Nanobody designs against a type II toxin-antitoxin system RelE/ParE family toxin

Target sequence: MWEVKVGKDVLKRAEKLPPANRKKLLEFIRGLYVTPFPQGFDVVPVKGKKAKKFGKRGVYRVRIGDYRLIYTVNWEDRIISLVELNPRGRAYK

Starting nanobody, numbered sequentially along the chain rather than by an antibody scheme: EVQLVESGGGVVQPGGSLRLSCVASRIDYNLDFMAWYRQTPGNQRDWLATIDDEDDTHYADSVKGRFTVSRDNAKNTVYLQMNSLRPEDTALYYCRDMDNGYWGQGTLVTVSS

All structures and effects were computed rather than measured, with each effect reflecting how a structure prediction model scored the interface.

Design 1. The nanobody edits F33L/H58R, in CDR1 and CDR2 respectively, gave a design that scored below the starting sequence. They replaced an aromatic ring with a smaller aliphatic group and a histidine with a long, positively charged side chain. Neither sequence could be placed reliably on the target, so no contact could account for the difference. The starting sequence remained the parent.

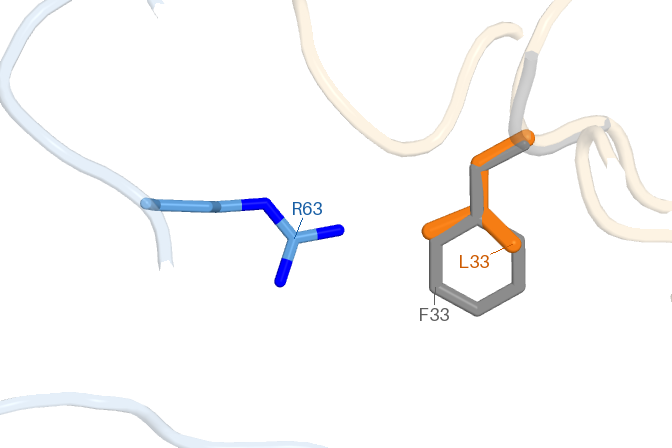
F33L near target R63, with the earlier binder overlaid on the new pose; in the close-ups, old side chains are gray, new ones orange and target residues blue. Only one of the repeated predictions is pictured each time, with dashes for its possible hydrogen bonds; only those that persist from model to model count as bonds in the text.

Design 2. With E54P in CDR2, the nanobody was predicted to bind more weakly than the parent sequence. Proline removes a negative charge and restricts the backbone, and either change could matter in a binding loop. The binding mode was uncertain before and after the edit, which left the cause open. The edit was dropped.

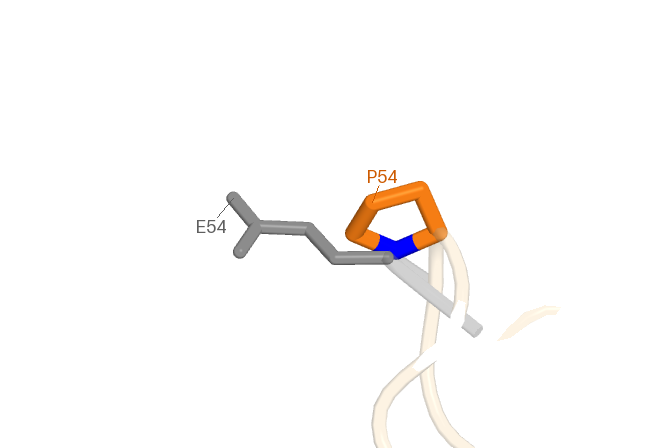
E54P, with the earlier binder overlaid on the new pose and no target residue near enough to be drawn.

Design 3. F33K scored below the parent sequence and was not kept. This edit exchanged the flat, nonpolar ring in CDR1 for a flexible chain ending in a positive charge. Lysine was thus the less favored residue here, although without a dependable model of either complex its partners on the target could not be identified.

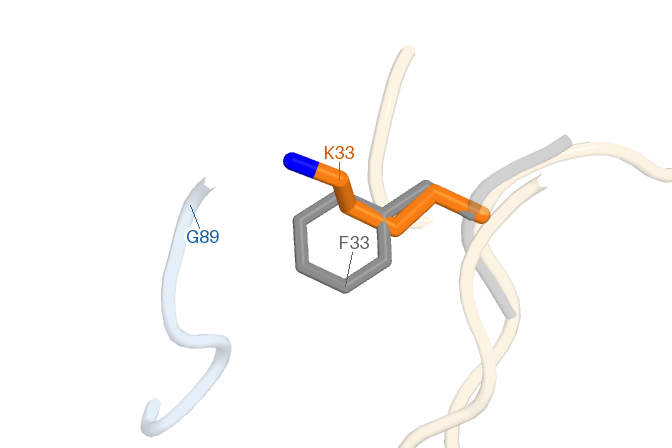
F33K near target G89, with the earlier binder overlaid on the new pose.

Design 4. The F33E/E54D design was expected to be a weaker binder than the parent sequence. It put a negative charge in place of the CDR1 ring and shortened an acidic CDR2 side chain by one methylene group. The orientation on the target stayed unresolved, and the effects of the edits could not be separated. Neither was retained.

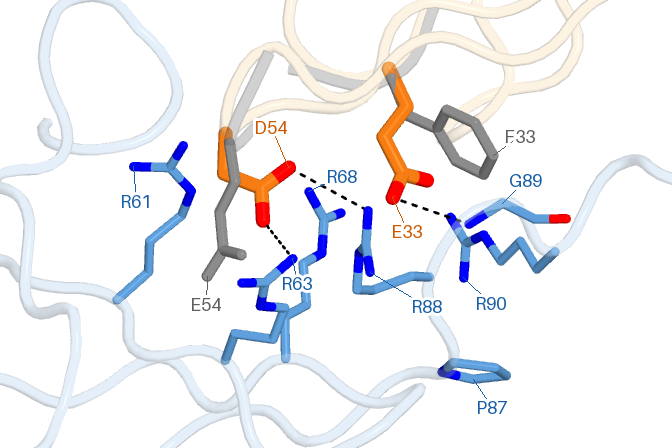
F33E/E54D with target R61, R63, R68 and residues P87 to R90, the earlier binder being overlaid on the new pose.

Design 5. D52V, in CDR2, was predicted to bind more weakly than the parent sequence. Valine is close to aspartate in size but is branched, nonpolar and unable to form a salt bridge. The result suggested some value in the carboxylate, though neither model was reliable enough to show an interaction. D52 stayed in place.

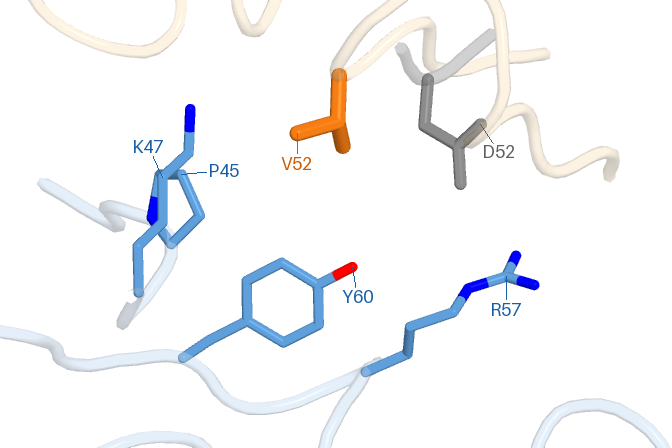
D52V with target P45, K47, R57 and Y60.

Design 6. Trimming a CDR2 side chain with H58A gave a design that scored below the parent sequence. Alanine lacks both the flat surface and the hydrogen-bonding nitrogens of the histidine ring. Either might have been useful, but the position of the nanobody on the target was still too uncertain to tell, and the edit was discarded.

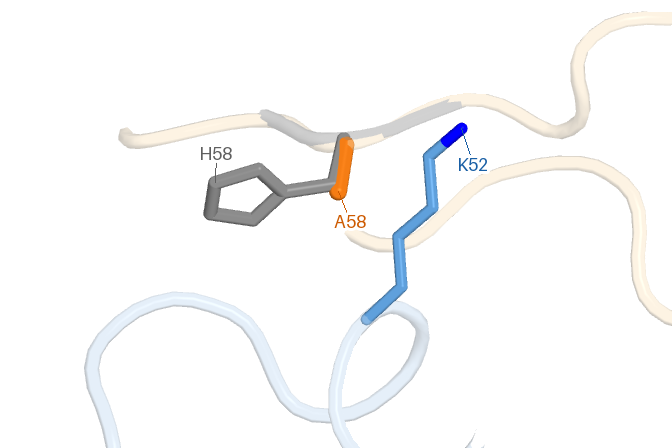
H58A near target K52, with the earlier binder overlaid on the new pose.

Design 7. H58D was expected to make the nanobody a weaker binder than the parent sequence. Aspartate kept the position polar while removing the ring and adding a negative charge. No trustworthy complex emerged. Taken with design 6, the result suggested that neither a small nor an acidic side chain could stand in for histidine, which was retained.

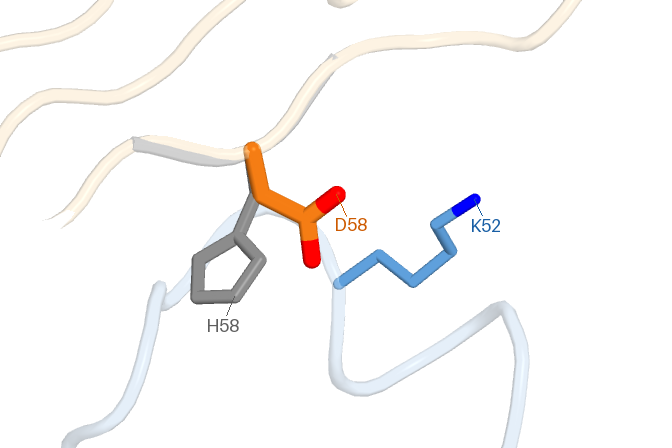
H58D near target K52, with the earlier binder overlaid on the new pose.

Design 8. D55G/D99G, in CDR2 and CDR3, scored above the parent sequence. The nanobody now adopted a defined position on the target, in which G55 made no consistent contact and G99 only grazed target V44. Such sparse contacts did not explain the gain. Removing negative charge or freeing the loop backbones may have helped, but neither edit was tested alone. This design became the parent sequence.

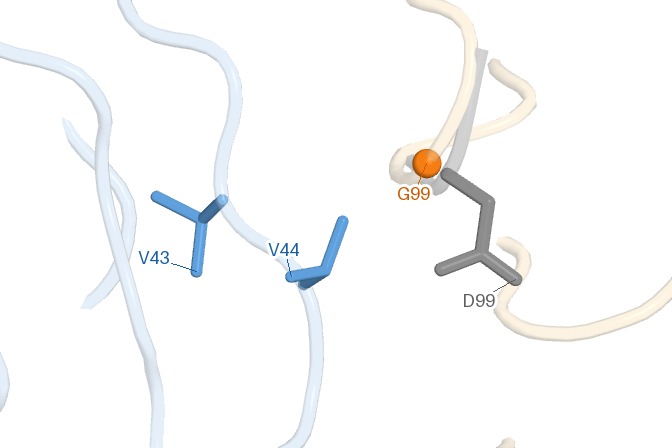
D99G with target V43 and V44, the earlier binder being overlaid on the new pose.

Design 9. With G101L in CDR3, the nanobody was predicted to bind much more tightly than the parent sequence. The glycine had made no lasting contact, whereas leucine lay against target F41 and D42 and formed a backbone hydrogen bond to D42. Elsewhere, nanobody F33 gained contact with target V43, and framework residues Y37 and R45 closed against target Q39. The spread of these changes suggested that, in this particular sequence, leucine helped the whole interface to settle. The edit was carried forward.

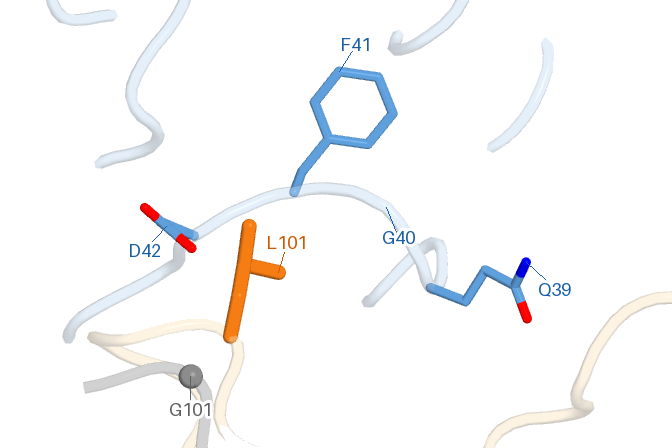
G101L with target Q39, G40, F41 and D42.

Design 10. The CDR2 edits D52I/E54W scored far below the parent sequence. In the parent, D52 and E54 formed salt bridges with target K47. Their bulky, nonpolar replacements could not pair with a lysine charge, and the complex was no longer predicted with confidence. Loss of this charge pairing was a likely cause, although added bulk may also have contributed. Both edits were rejected.

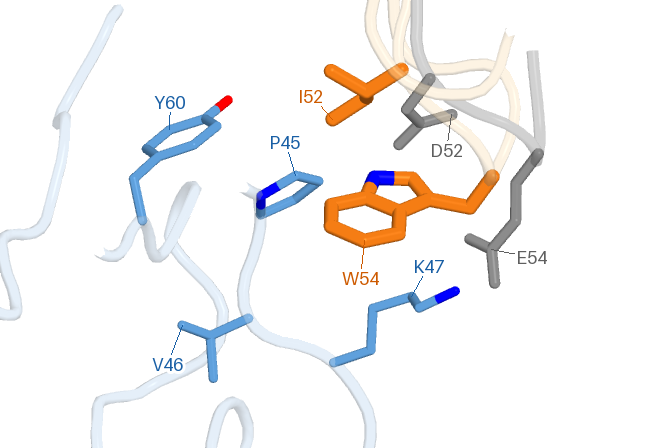
D52I/E54W with target P45, V46, K47 and Y60.

Design 11. T50K/R96P was expected to be a much weaker binder than the parent sequence. T50 in CDR2 had rested against target F37, while R96 in CDR3 had formed a salt bridge with target D42 and a hydrogen bond to the backbone of target F41. The edited nanobody had no reliable placement. A long, charged lysine might fit poorly beside the F37 ring, and proline can make none of the arginine's polar interactions, so either edit could have been responsible. The parent sequence was kept.

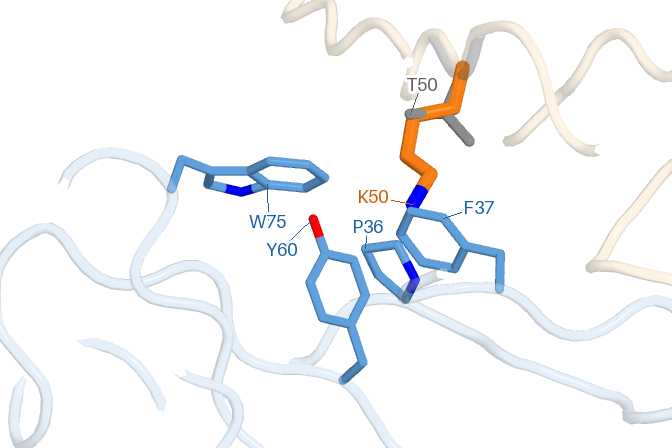
T50K with target P36, F37, Y60 and W75, the variant being overlaid on the earlier design's pose.

Design 12. The design carrying D52S/D53W in CDR2 was predicted to bind much more weakly than the parent sequence. Each aspartate had been paired with target K47, and without them the binding mode became uncertain. Serine is polar but uncharged, and tryptophan is large and mostly nonpolar. As in design 10, the result was consistent with a need for acidic side chains facing this lysine, without showing which mattered most. The edits were not retained.

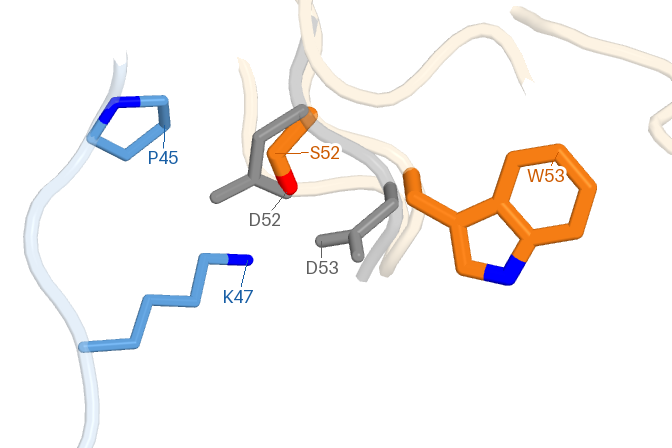
D52S/D53W with target P45 and K47, the variant being overlaid on the earlier design's pose.

Design 13. Y29S/D32G, both in CDR1, scored above the parent sequence. Neither position was in steady contact with the target before or after editing, so direct interactions did not explain the result. An indirect effect was plausible, since a glycine immediately before F33 could alter how the loop presented that ring, and the pair also removed a bulky side chain and a charge. The design was adopted as the parent sequence.

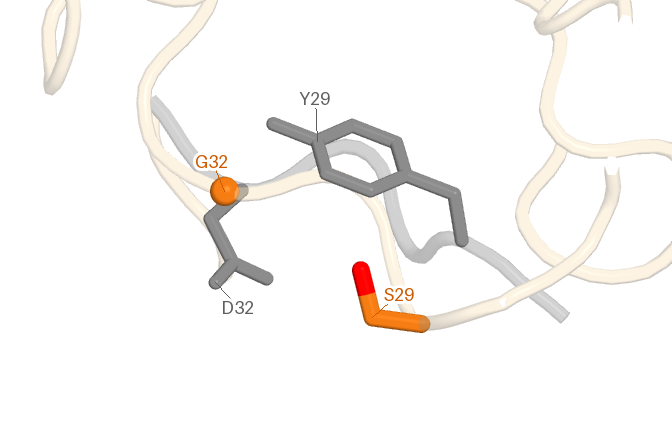
Y29S/D32G, with no target residue near enough to be drawn.

Design 14. F33D in CDR1 was predicted to bind far more weakly than the parent sequence. The phenylalanine had nestled among target F37, V43, P45 and Y60. Of these, aspartate kept only P45, and it formed a salt bridge with target K47 as the nanobody shifted. Framework Y37 and R45 lost their hydrogen bonds to target F37 and Q39, respectively, while new ones appeared from nanobody Q44 to target G40, D46 to target Q39 and R96 to target V43. The new polar interactions apparently could not make up for a ring that fitted this nonpolar patch, and F33 was retained.

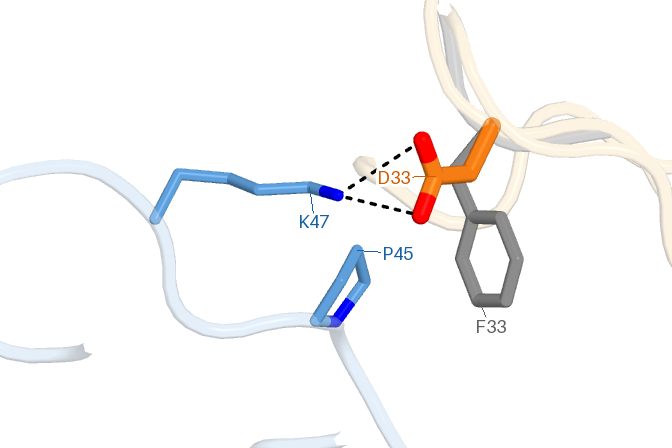
F33D with target P45 and K47, the earlier binder being overlaid on the new pose.

Design 15. D53H/L101D was expected to be a weaker binder than the parent sequence. In CDR2, histidine lay against target K47, which D53 had only brushed in this parent. In CDR3, leucine's contacts with target G40, F41 and D42, including the backbone hydrogen bond, gave way to a marginal contact between D101 and D42. Nanobody D56 gained a salt bridge with target K47, and G99 gained a main-chain hydrogen bond with target V43, but M98 no longer leaned on that valine. Repulsion between D101 and target D42 was one possible cause, though the histidine edit could not be excluded. Neither edit was kept.

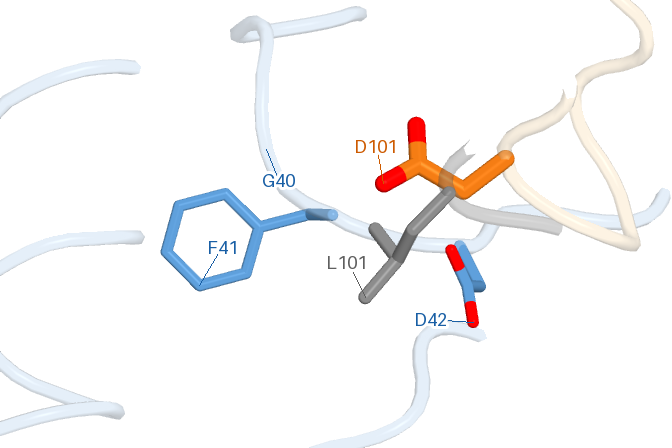
L101D with target G40, F41 and D42.

Design 16. F33Y, which added only a hydroxyl group to the CDR1 ring, scored far below the parent sequence. Tyrosine remained against target P45 and Y60 and hydrogen-bonded to Y60, but it lost contact with target F37 and V43. The nanobody moved, breaking the hydrogen bond from its Y37 to the backbone of target F37 and the salt bridges from its D52 and E54 to target K47. The site appeared to accommodate the longer, more polar side chain only at the expense of the surrounding interface. The edit was dropped.

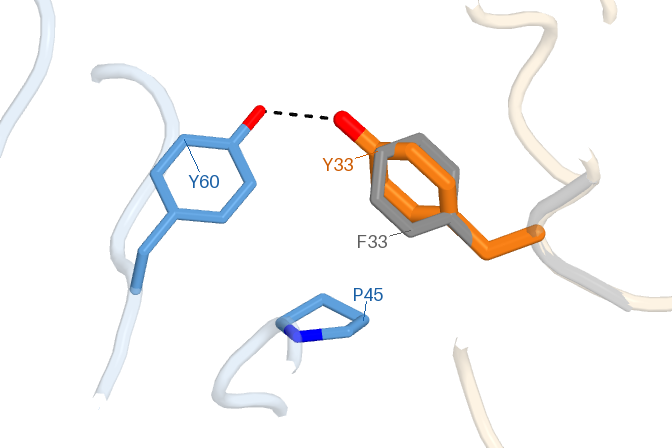
F33Y with target P45 and Y60, the earlier binder being overlaid on the new pose.

Design 17. L101G, which restored the original CDR3 glycine, was predicted to bind more tightly than the parent sequence. Leucine's packing against target G40, F41 and D42 and its backbone hydrogen bond were lost, leaving only a glancing contact with D42. Nanobody G99, however, gained a main-chain hydrogen bond with target V43, perhaps because the loop could now lie closer to that strand. The same bond had appeared in design 15, so it did not ensure a gain by itself. Since the opposite edit had scored far above its parent in design 9, the preference at position 101 apparently depended on Y29S/D32G, the only intervening change. This design became the parent sequence.

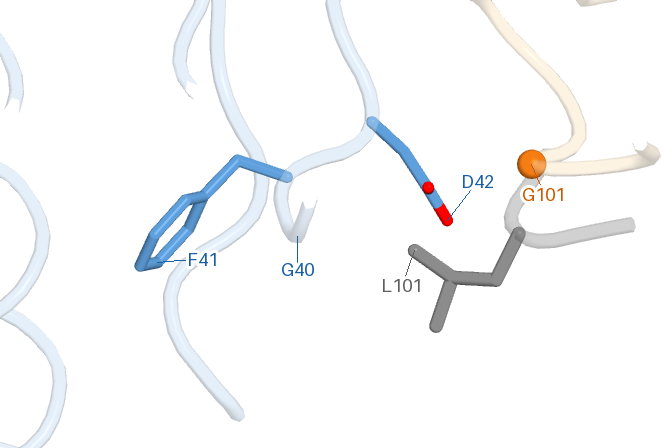
L101G with target G40, F41 and D42.

Design 18. With R96Y/N100T in CDR3, the nanobody was expected to be a far weaker binder than the parent sequence. R96 had engaged the carboxylate of target D42 and the backbone of target F41, whereas N100 had made only slight contact with D42. No dependable complex was obtained after editing. Loss of the arginine seemed the likelier cause, because tyrosine cannot supply its charge and design 11 had also removed it, but R96 was never edited alone. Both edits were discarded.

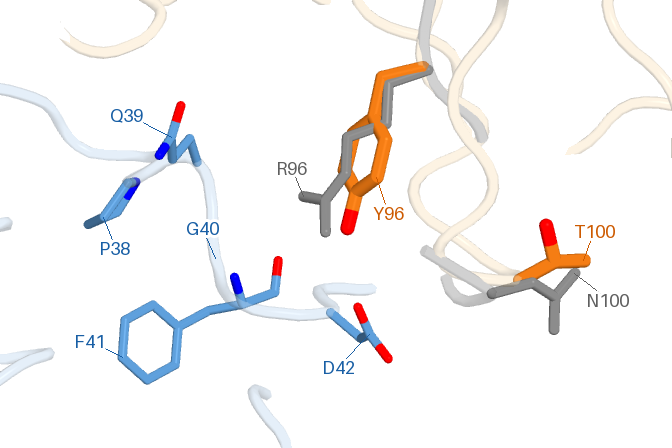
R96Y/N100T with target P38, Q39, G40, F41 and D42, the variant being overlaid on the earlier design's pose.

Design 19. F33W/T50S scored far below the parent sequence. F33 in CDR1 had contacted target F37, V43, P45 and Y60, and T50 in CDR2 had also rested on F37. The edits enlarged the ring and removed the threonine's methyl group, after which the nanobody could not be placed with confidence. Crowding by tryptophan would agree with the close fit suggested by design 16, although reduced packing at position 50 could also have contributed. The parent sequence was unchanged.

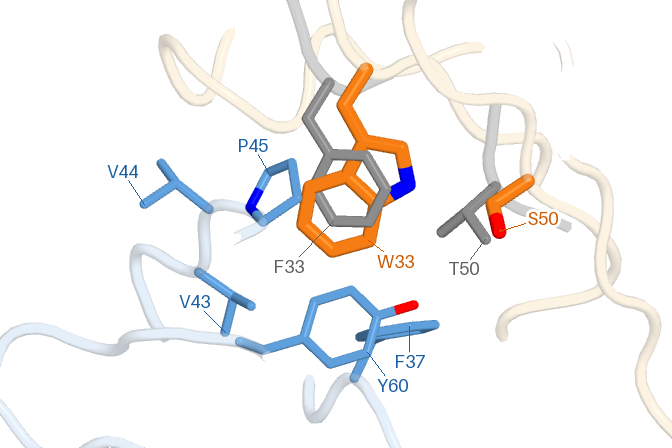
F33W/T50S with target F37, V43, V44, P45 and Y60.

Design 17 was the best overall. It differed from the starting sequence by Y29S/D32G/D55G/D99G, had a confidently modelled interface and was predicted to bind much more tightly.

Final nanobody sequence: EVQLVESGGGVVQPGGSLRLSCVASRIDSNLGFMAWYRQTPGNQRDWLATIDDEGDTHYADSVKGRFTVSRDNAKNTVYLQMNSLRPEDTALYYCRDMGNGYWGQGTLVTVSS

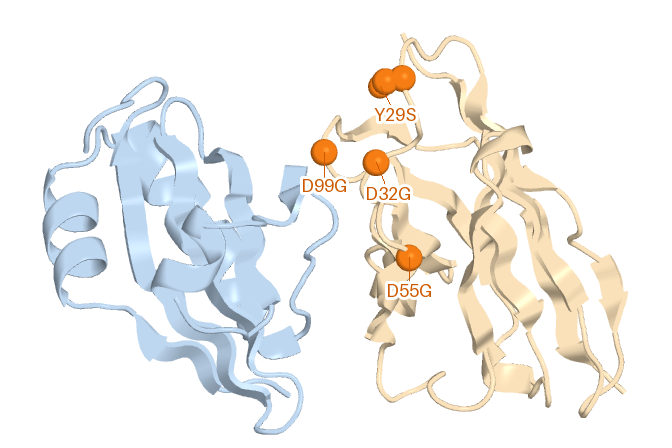
The whole final complex, with the target in pale blue, the binder in pale orange and side chains that differ from the start shown as orange spheres.

The predictions favored a binder that covered the nonpolar patch formed by target F37, V43, P45 and Y60. Phenylalanine at nanobody position 33 suited it best, with T50, W47 and M98 also lying against target F37. Charged residues and even tyrosine at position 33 scored lower, as did the paired edits that included leucine or tryptophan.

Around this patch, the predictions favored complementary charges and hydrogen bonds. Acidic D52 and E54 in CDR2 faced target K47, while basic R96 in CDR3 paired with target D42 and bonded to the backbone of target F41. Nanobody H58 both packed against and hydrogen-bonded to target W75, and M98 and G99 bonded through their main chains to target V43. The framework also contributed, although it was never edited: Y37, Q44, R45 and W103 surrounded target Q39, W47 reached target P36 and W75, and D61 formed a salt bridge with target R78.

The retained edits all introduced small, uncharged loop residues, which may have helped the existing contact side chains reach the target. The predictions therefore favored keeping F33, T50, D52, E54, H58 and R96, with glycines at positions 55 and 99 and, once Y29S/D32G was present, at 101. They argued against polar or larger groups at position 33, against stripping the charges that faced target K47 and D42, and, more tentatively, against placing an acidic residue beside target D42.